The surface that this nanobody covers on bacterial single-stranded DNA-binding protein is a patch of β-strands bordered by loops and helices. Isoleucine, leucine and tyrosine side chains make much of it nonpolar, with glutamates set among them.

Target sequence: MAGSVNKVILIGHLGRDPETRTTGAGSRVVIFSLATSESWRDRDSGERRQRTEWHNVVVYNEPLGKIAEQYLRKGSLCYLEGQLATRSYTDKDGVERKVTEILLKAFRGELALLDRAERSAPDESDYGRESSRPAHDDRRMSMGDTPRAPTSQQIDDDIPF

Starting nanobody sequence: EVQLVESGGGLVQPGGSLRLSCAASGFTFSSFTMSWVRQAPGKGLEWIGVIRRDGSTIYNPSLKSLVTISRDNSKNTLYLQMNSLRAEDTATYYCARLLTLSGTENPEGLYIWGQGTTVTVSS

Folding the sequences together gives this model.
């Protein structure tokens, strides 16, 4: 009777639209990458610093997978609860690799949207946080935007599921 | 039938404090994780924080020192305490019910939001 806990809670932005894939066992899963970032001001230099971590999310929970496919898009902000798991796979070159994933298992996990703009037309802001918020939008002030949360895909598309 | 009604907004001076309330009805409030979200004029939505069923909270780090989310399950009410308000905190504030799908429930719960209450920070 083990007294262990394996729970991961993330709030972050999707790096691209969710994808549906078939595992080697024939099950359908929904996958996406989720970015979490922290920022601070470096006391020595005064510069704003940022660190982004990418998380591989795999949704085995079928109802949550449908929600992810239907409502999550690149740039979406979401809340999730799942479990951490590391598995091995063989890459294209025959080399054994490991990948760490956040699993939303059948009958487990939570997923929720945090930035749905129900009342507005679906536009670029539906992925939400990429706006630089400089009211000007001109080149004189355009340098105010550091890398918005998830500026590039960090998912290795070669990872089999 | 499911309703979330925010209140407590208004005009406040910079440096001031304000407590917003969200009255919930039509569902078992204690069974849901809840959230506060805001939208400044002309801006996108910004999440403020999440309060889980057990009362534990997760805050947007940019706001963590300025806000406190609490819930009173006996009154079906969610609260947002805001301190040291600044002009950039001017926004419409919404409460939202987040859906837990551990039991394969209705996905429409992901989008239960109130009408919002407006906070204006101005001298």
């Amino acid at each position: 009777m083990a007294g262990s806990v394996n729970k991961v809670i993330l709030i972050g932005h999707l790096g691209r639209d969710p994808e549906t894939r078939t595992t080697g066992a024939g099950s359908r899963v929904v996958i996406f990458s989720l970015a979490t970032s922290e920022s601070w001001r470096d006391r020595d230099s005064g510069e704003r610093r940022q660190r982004t971590e990418w998380h591989n999310v795999v949704v085995y929970n079928e109802p949550l997978g449908k929600i992810a496919e239907q409502y999550l898009r690149k740039g979406s902000l979401c809340y999730l609860e799942g479990q951490l798991a590391t598995r091995s796979y063989t890459d294209k070159d025959g080399v054994e690799r490991k990948v760490t994933e956040i699993l939303l298992k059948a009958f487990r996990g939570e997923l929720a949207l945090l930035d749905r703009a129900e009342r507005s037309a679906p536009d670029e802001s539906d992925y939400g946080r990429e706006s630089s918020r400089p009211a000007h939008d001109d080149r004189r002030m355009s340098m105010g935007d550091t890398p918005r949360a998830p500026t590039s895909q960090q998912i290795d598309d070669d990872i089999p599921f | 039938e499911v309703q979330l009604v925010e209140s407590g907004g208004g005009l406040v001076q910079p440096g001031g404090s304000l407590r917003l309330s969200c009255a919930a009805s039509g569902f078992t409030f204690s069974s849901f994780t809840m959230s506060w979200v805001r939208q400044a004029p002309g801006k996108g939505l910004e999440w403020i924080g999440v309060i889980r069923r057990d009362g534990s909270t997760i805050y947007n780090p940019s706001l963590k020192s300025l806000v406190t989310i609490s819930r009173d399950n006996s009154k079906n009410t969610l609260y947002l305490q805001m301190n040291s308000l600044r002009a950039e905190d001017t926004a419409t504030y919404y409460c939202a019910r987040l859906l837990t799908l551990s039991g394969t429930e209705n996905p429409e719960g992901l989008y239960i939001w109130g009408q919002g209450t407006t906070v204006t920070v101005s001298s």

All structures here are models, and every change in binding is computed rather than measured.

At the start, the binder's framework Trp47 rests on target Ile11, Leu77 and Leu114. CDR2 meets the target's strands at Ile9, Tyr79, Glu81 and Glu110, while CDR3 spans target Ala112 and Leu113 and the helical residues Leu64, Ile67 and Tyr71. Each mutant is made from the incumbent, the best binder so far, and compared with it.

L101V, in CDR3, leaves predicted binding essentially unchanged. Valine lies against target Leu64 as leucine did, while the pose shifts and binder Leu110 reaches target Leu113. Either aliphatic side chain seems to serve, and the starting design remains the incumbent.

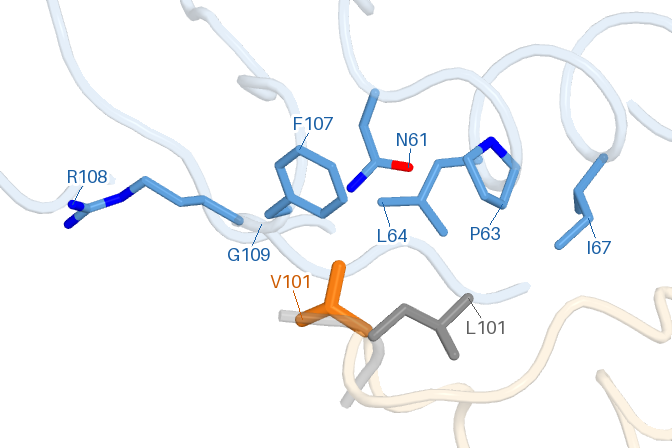
L101V is shown with target Pro63, Leu64 and Ile67, the old side chain in gray, the new in orange and target residues in blue. Here and below, any dashes link polar atoms that lie close in one sampled model; some don't hold up in repeat predictions, and the text doesn't count them.

The CDR3 mutant L99F is about level with the incumbent by the score. Leucine only grazes target Leu111 and Ala112, whereas phenylalanine, in a shifted pose, settles on target Leu64. The new contact brings no net advantage, and leucine stays.

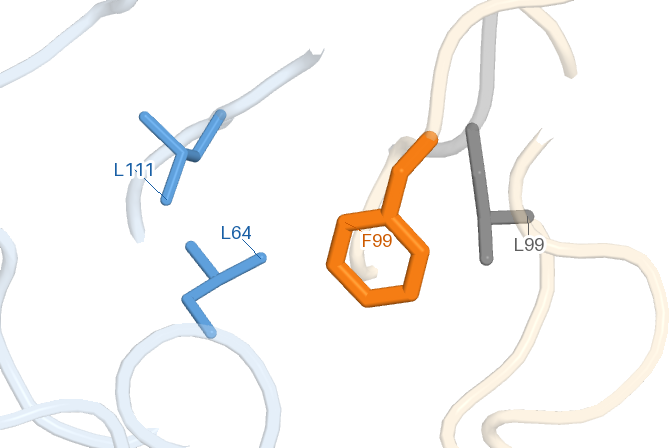
L99F is shown with target Leu64 and Leu111.

R52L, in CDR2, is predicted to weaken binding greatly. Arginine lies against target Ile9 and forms a salt bridge with Glu81, despite the like charge of target Lys7 nearby. The mutant cannot be placed reliably, so its contacts are unknown, but leucine's inability to pair with a carboxylate is a likely cause.

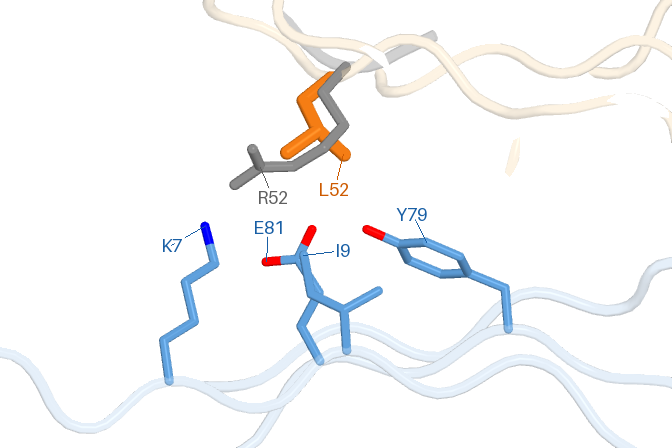
R52L is shown with target Lys7, Ile9, Tyr79 and Glu81.

With S102T in CDR3, computed binding holds steady. Serine brushes the target loop at Phe107, and threonine adds an equally faint touch on Gly109. Binder Leu101 gains contact with target Pro63, and binder Leu110 with target Tyr71, yet the mutant does not displace the incumbent.

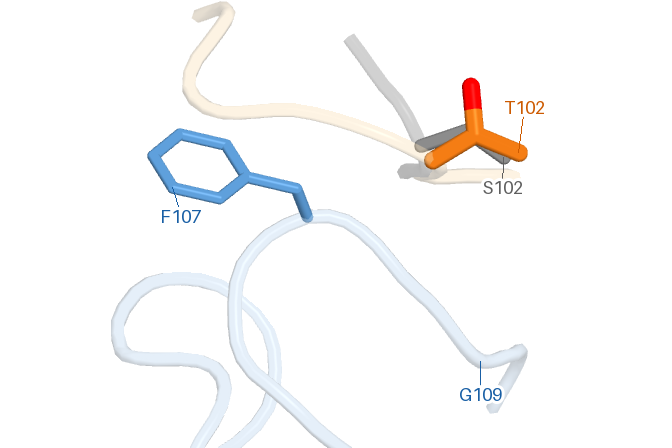
S102T is shown with target Phe107 and Gly109.

Combining S102N and P107M in CDR3 also leaves predicted binding about the same. Asparagine skims target Phe107 as serine did, and methionine gives up proline's slight contact with target Ile67 without finding a stable partner. Such marginal contacts apparently matter little here, and neither mutation is kept.

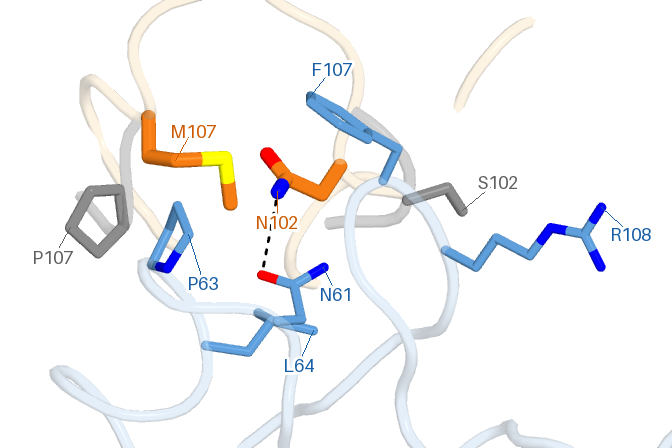
S102N and P107M are shown with target Pro63, Leu64 and Phe107, the old binder overlaid on the new pose.

T104S makes no appreciable difference to the score. Neither threonine nor serine at this CDR3 position keeps hold of the target, so removing a methyl group has little to disturb. Threonine is retained.

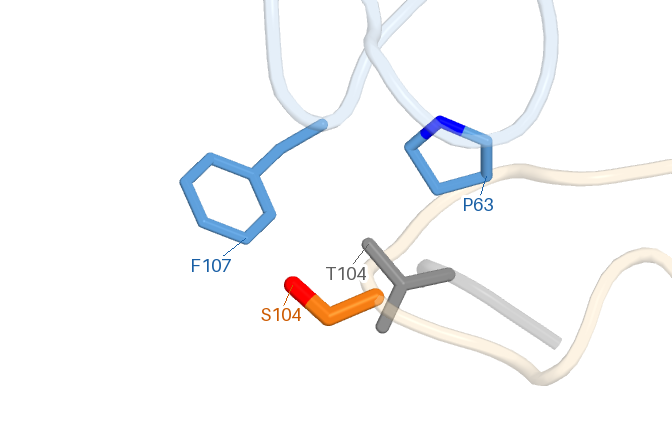
T104S is shown with target Pro63 and Phe107.

Predicted binding is reduced by R53N in CDR2. Arginine makes a salt bridge with target Glu110, while the mutant has no dependable pose. Asparagine is shorter and neutral, and probably cannot replace that ion pair.

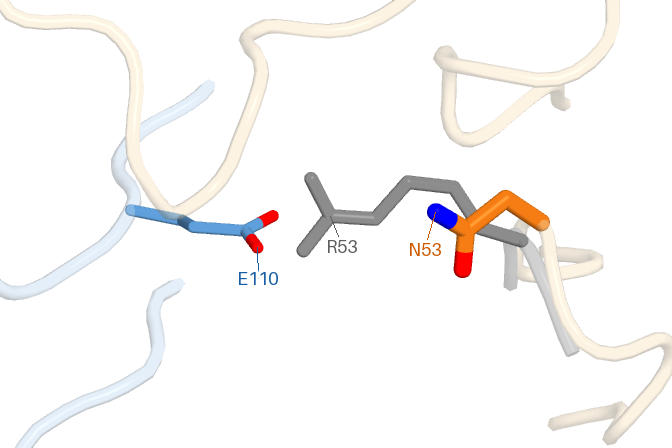
R53N is shown with target Glu110, the mutant overlaid on the earlier pose.

With V50L, also in CDR2, the modelled interface deteriorates sharply. Valine sits against target Tyr79, but the placement of the leucine mutant is uncertain. Since both residues are nonpolar, the likely difficulty is shape: a longer, differently branched side chain may not fit against the strands.

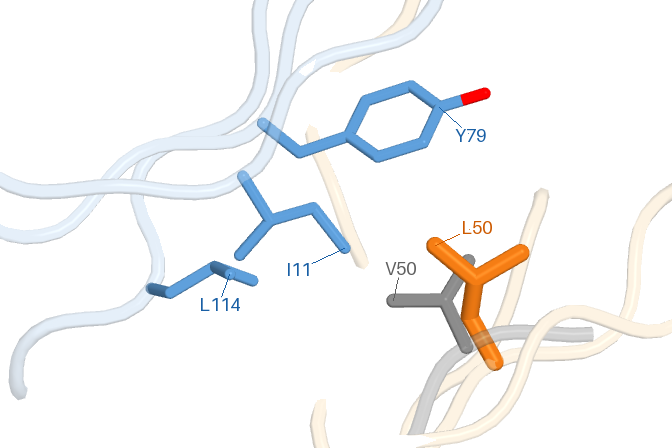
V50L is shown with target Ile11, Tyr79 and Leu114.

The CDR1 mutant S35D is far inferior by the score. Serine lightly touches target Leu114, and no convincing pose emerges with aspartate. A carboxylate beside leucine would presumably shed water without gaining a compensating partner.

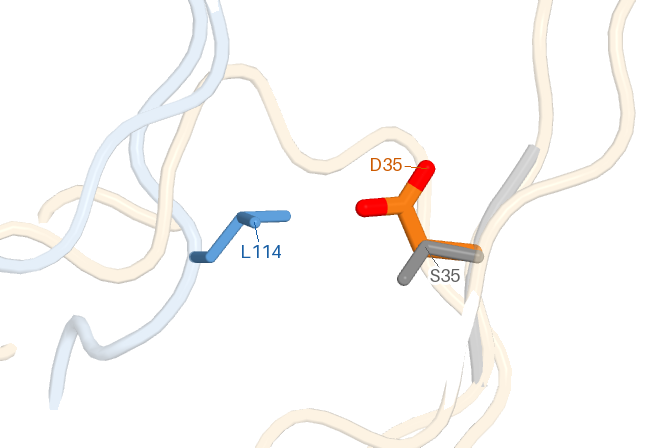
S35D is shown with target Leu114, the mutant overlaid on the earlier pose.

T33F, in CDR1, is predicted to strengthen binding, and this mutant becomes the incumbent. Where threonine scarcely reaches target Glu110, phenylalanine presses against both Glu110 and Tyr79. The pose shifts, bringing binder Ile58 onto target Tyr79 and taking binder Arg52 off target Ile9. The broad ring probably covers strand surface that threonine leaves exposed.

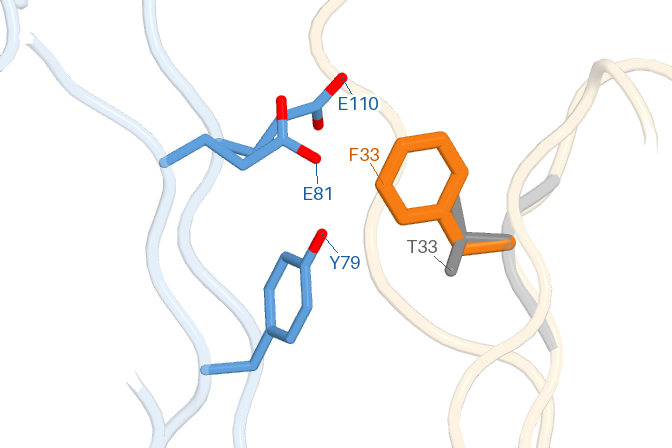
T33F is shown with target Tyr79, Glu81 and Glu110, the old binder overlaid on the new pose.

When R52V and R53N are made together in CDR2, computed binding goes down steeply. The incumbent's arginines pair with target Glu81 and Glu110 respectively, and the mutant yields no trustworthy pose. The loss cannot be apportioned, but it agrees with the earlier single mutations in suggesting that both charges matter.

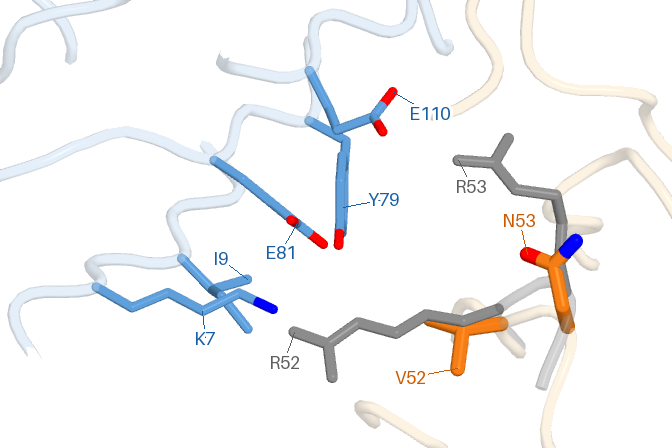
R52V and R53N are shown with target Lys7, Tyr79, Glu81 and Glu110.

The modelled interface improves with L101A in CDR3, which is carried forward. In the Phe33 incumbent, leucine contacts target Leu64, Arg108 and Gly109; alanine instead makes a main-chain hydrogen bond with the backbone of target Leu111. As the pose shifts, binder Leu99 bonds backbone to backbone with target Leu113 and meets target Tyr71. Binder Ile58 gains target Ile11, while binder Trp113 loses target Asp115. A very small side chain may let CDR3 draw alongside the target strand, and valine, which made no difference in the starting background, may still be too bulky.

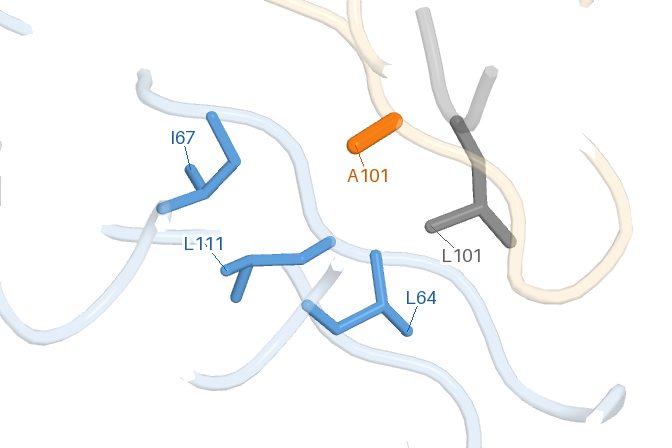
L101A is shown with target Leu64, Ile67 and Leu111, the old binder overlaid on the new pose.

L98Y, in CDR3, greatly reduces predicted binding. Tyrosine retains leucine's contacts with target Ala112 and Leu114, but the pose moves. The backbone hydrogen bond between binder Leu99 and target Leu113 disappears, and binder Val50 and Ile58 part from target Leu114 and Ile11 respectively. The larger ring seems to keep its own partners by prying its neighbours away.

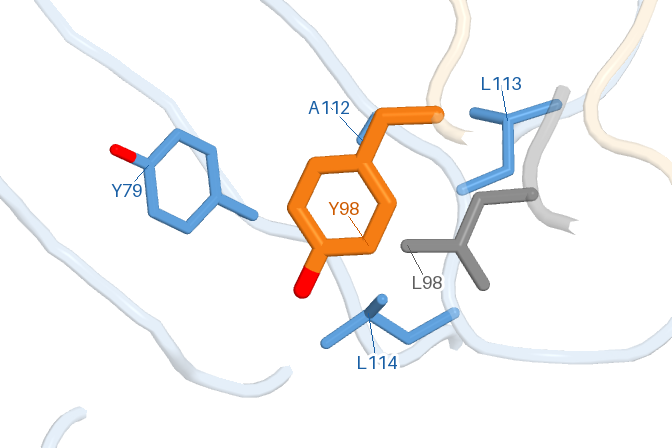
L98Y is shown with target Tyr79, Ala112, Leu113 and Leu114.

The mutant pairing F29I in CDR1 with N106G in CDR3 is superior by the score and becomes the incumbent. Position 29 has no lasting target contact before or after, while glycine just reaches target Pro63 where asparagine had no steady partner. Elsewhere, binder Phe33 gains target Ala112, binder Leu98 gains target Leu113, and binder Thr104 gains target Phe107. Glycine's flexibility or an internal adjustment around isoleucine might help the loops settle, but neither mutation can be credited alone.

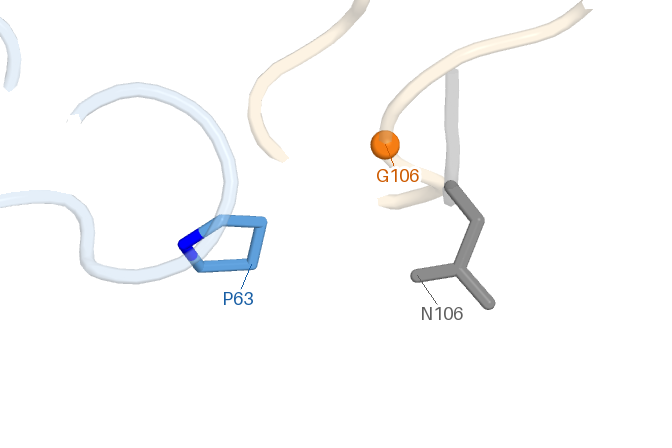
N106G is shown with target Pro63.

R97Y, at the base of CDR3, is predicted to weaken binding severely. Neither residue contacts the target steadily, so direct contacts do not explain the result. The pose shifts, however, and binder Phe33, Trp47 and Leu98 lose target Ala112, Leu114 and Leu113 respectively. Arginine may support the binding conformation from within the nanobody.

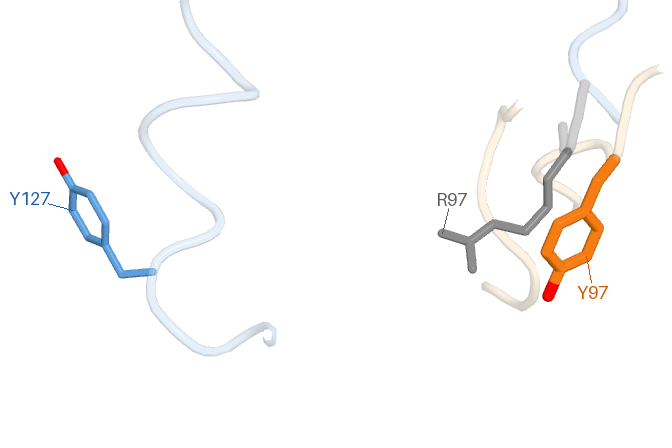
R97Y is shown with target Tyr127.

With R53H in CDR2 and T104L in CDR3, the modelled interface deteriorates markedly. The salt bridge to target Glu110 dwindles to a glancing histidine contact, and position 104 moves from target Phe107 to Pro63 and Ile67. In the altered pose, binder Arg52 loses a hydrogen bond to target Tyr79 and approaches the positive target Lys7. Binder Phe33 leaves target Ala112, and binder Val50 trades target Leu114 for Tyr79. Losing the ion pair plausibly contributes, as with R53N, although the effects of the two mutations cannot be separated.

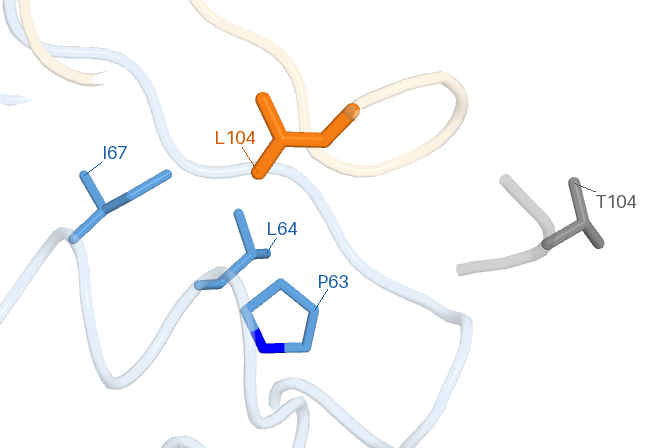
T104L is shown with target Pro63, Leu64 and Ile67, the old binder overlaid on the new pose.

The best design of the series carries F29I, T33F, L101A and N106G. It is far superior to the start by the score, and its interface is predicted with confidence.

Final nanobody sequence: EVQLVESGGGLVQPGGSLRLSCAASGFTISSFFMSWVRQAPGKGLEWIGVIRRDGSTIYNPSLKSLVTISRDNSKNTLYLQMNSLRAEDTATYYCARLLTASGTEGPEGLYIWGQGTTVTVSS

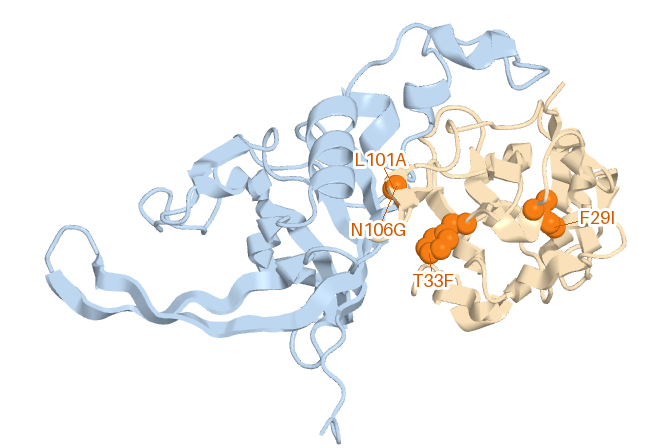
The whole final complex is shown with the target in pale blue, the binder in pale orange and side chains that differ from the start as orange spheres.

Against this target, the predictions favor a binder that covers the nonpolar patch closely and pairs with its glutamates. An aromatic ring at binder position 33 suits target Tyr79, Glu110 and Ala112, while binder Trp47, Val50, Ile58 and Leu98 supply nonpolar packing around target Tyr79 and Leu114. Long, positive side chains are favored at binder positions 52 and 53, where arginines meet target Glu81 and Glu110.

In CDR3, the predictions favor a small residue at 101, with the backbones of binder Leu99 and Ala101 bonded to target Leu113 and Leu111. Binder Ile29 and Gly106 are supported only as a pair. The changes they disfavor in the binder are removing either CDR2 arginine, adding bulk at 50 or 98, placing a negative charge at 35, and exchanging Arg97 for tyrosine, even though that position has no steady contact with the target.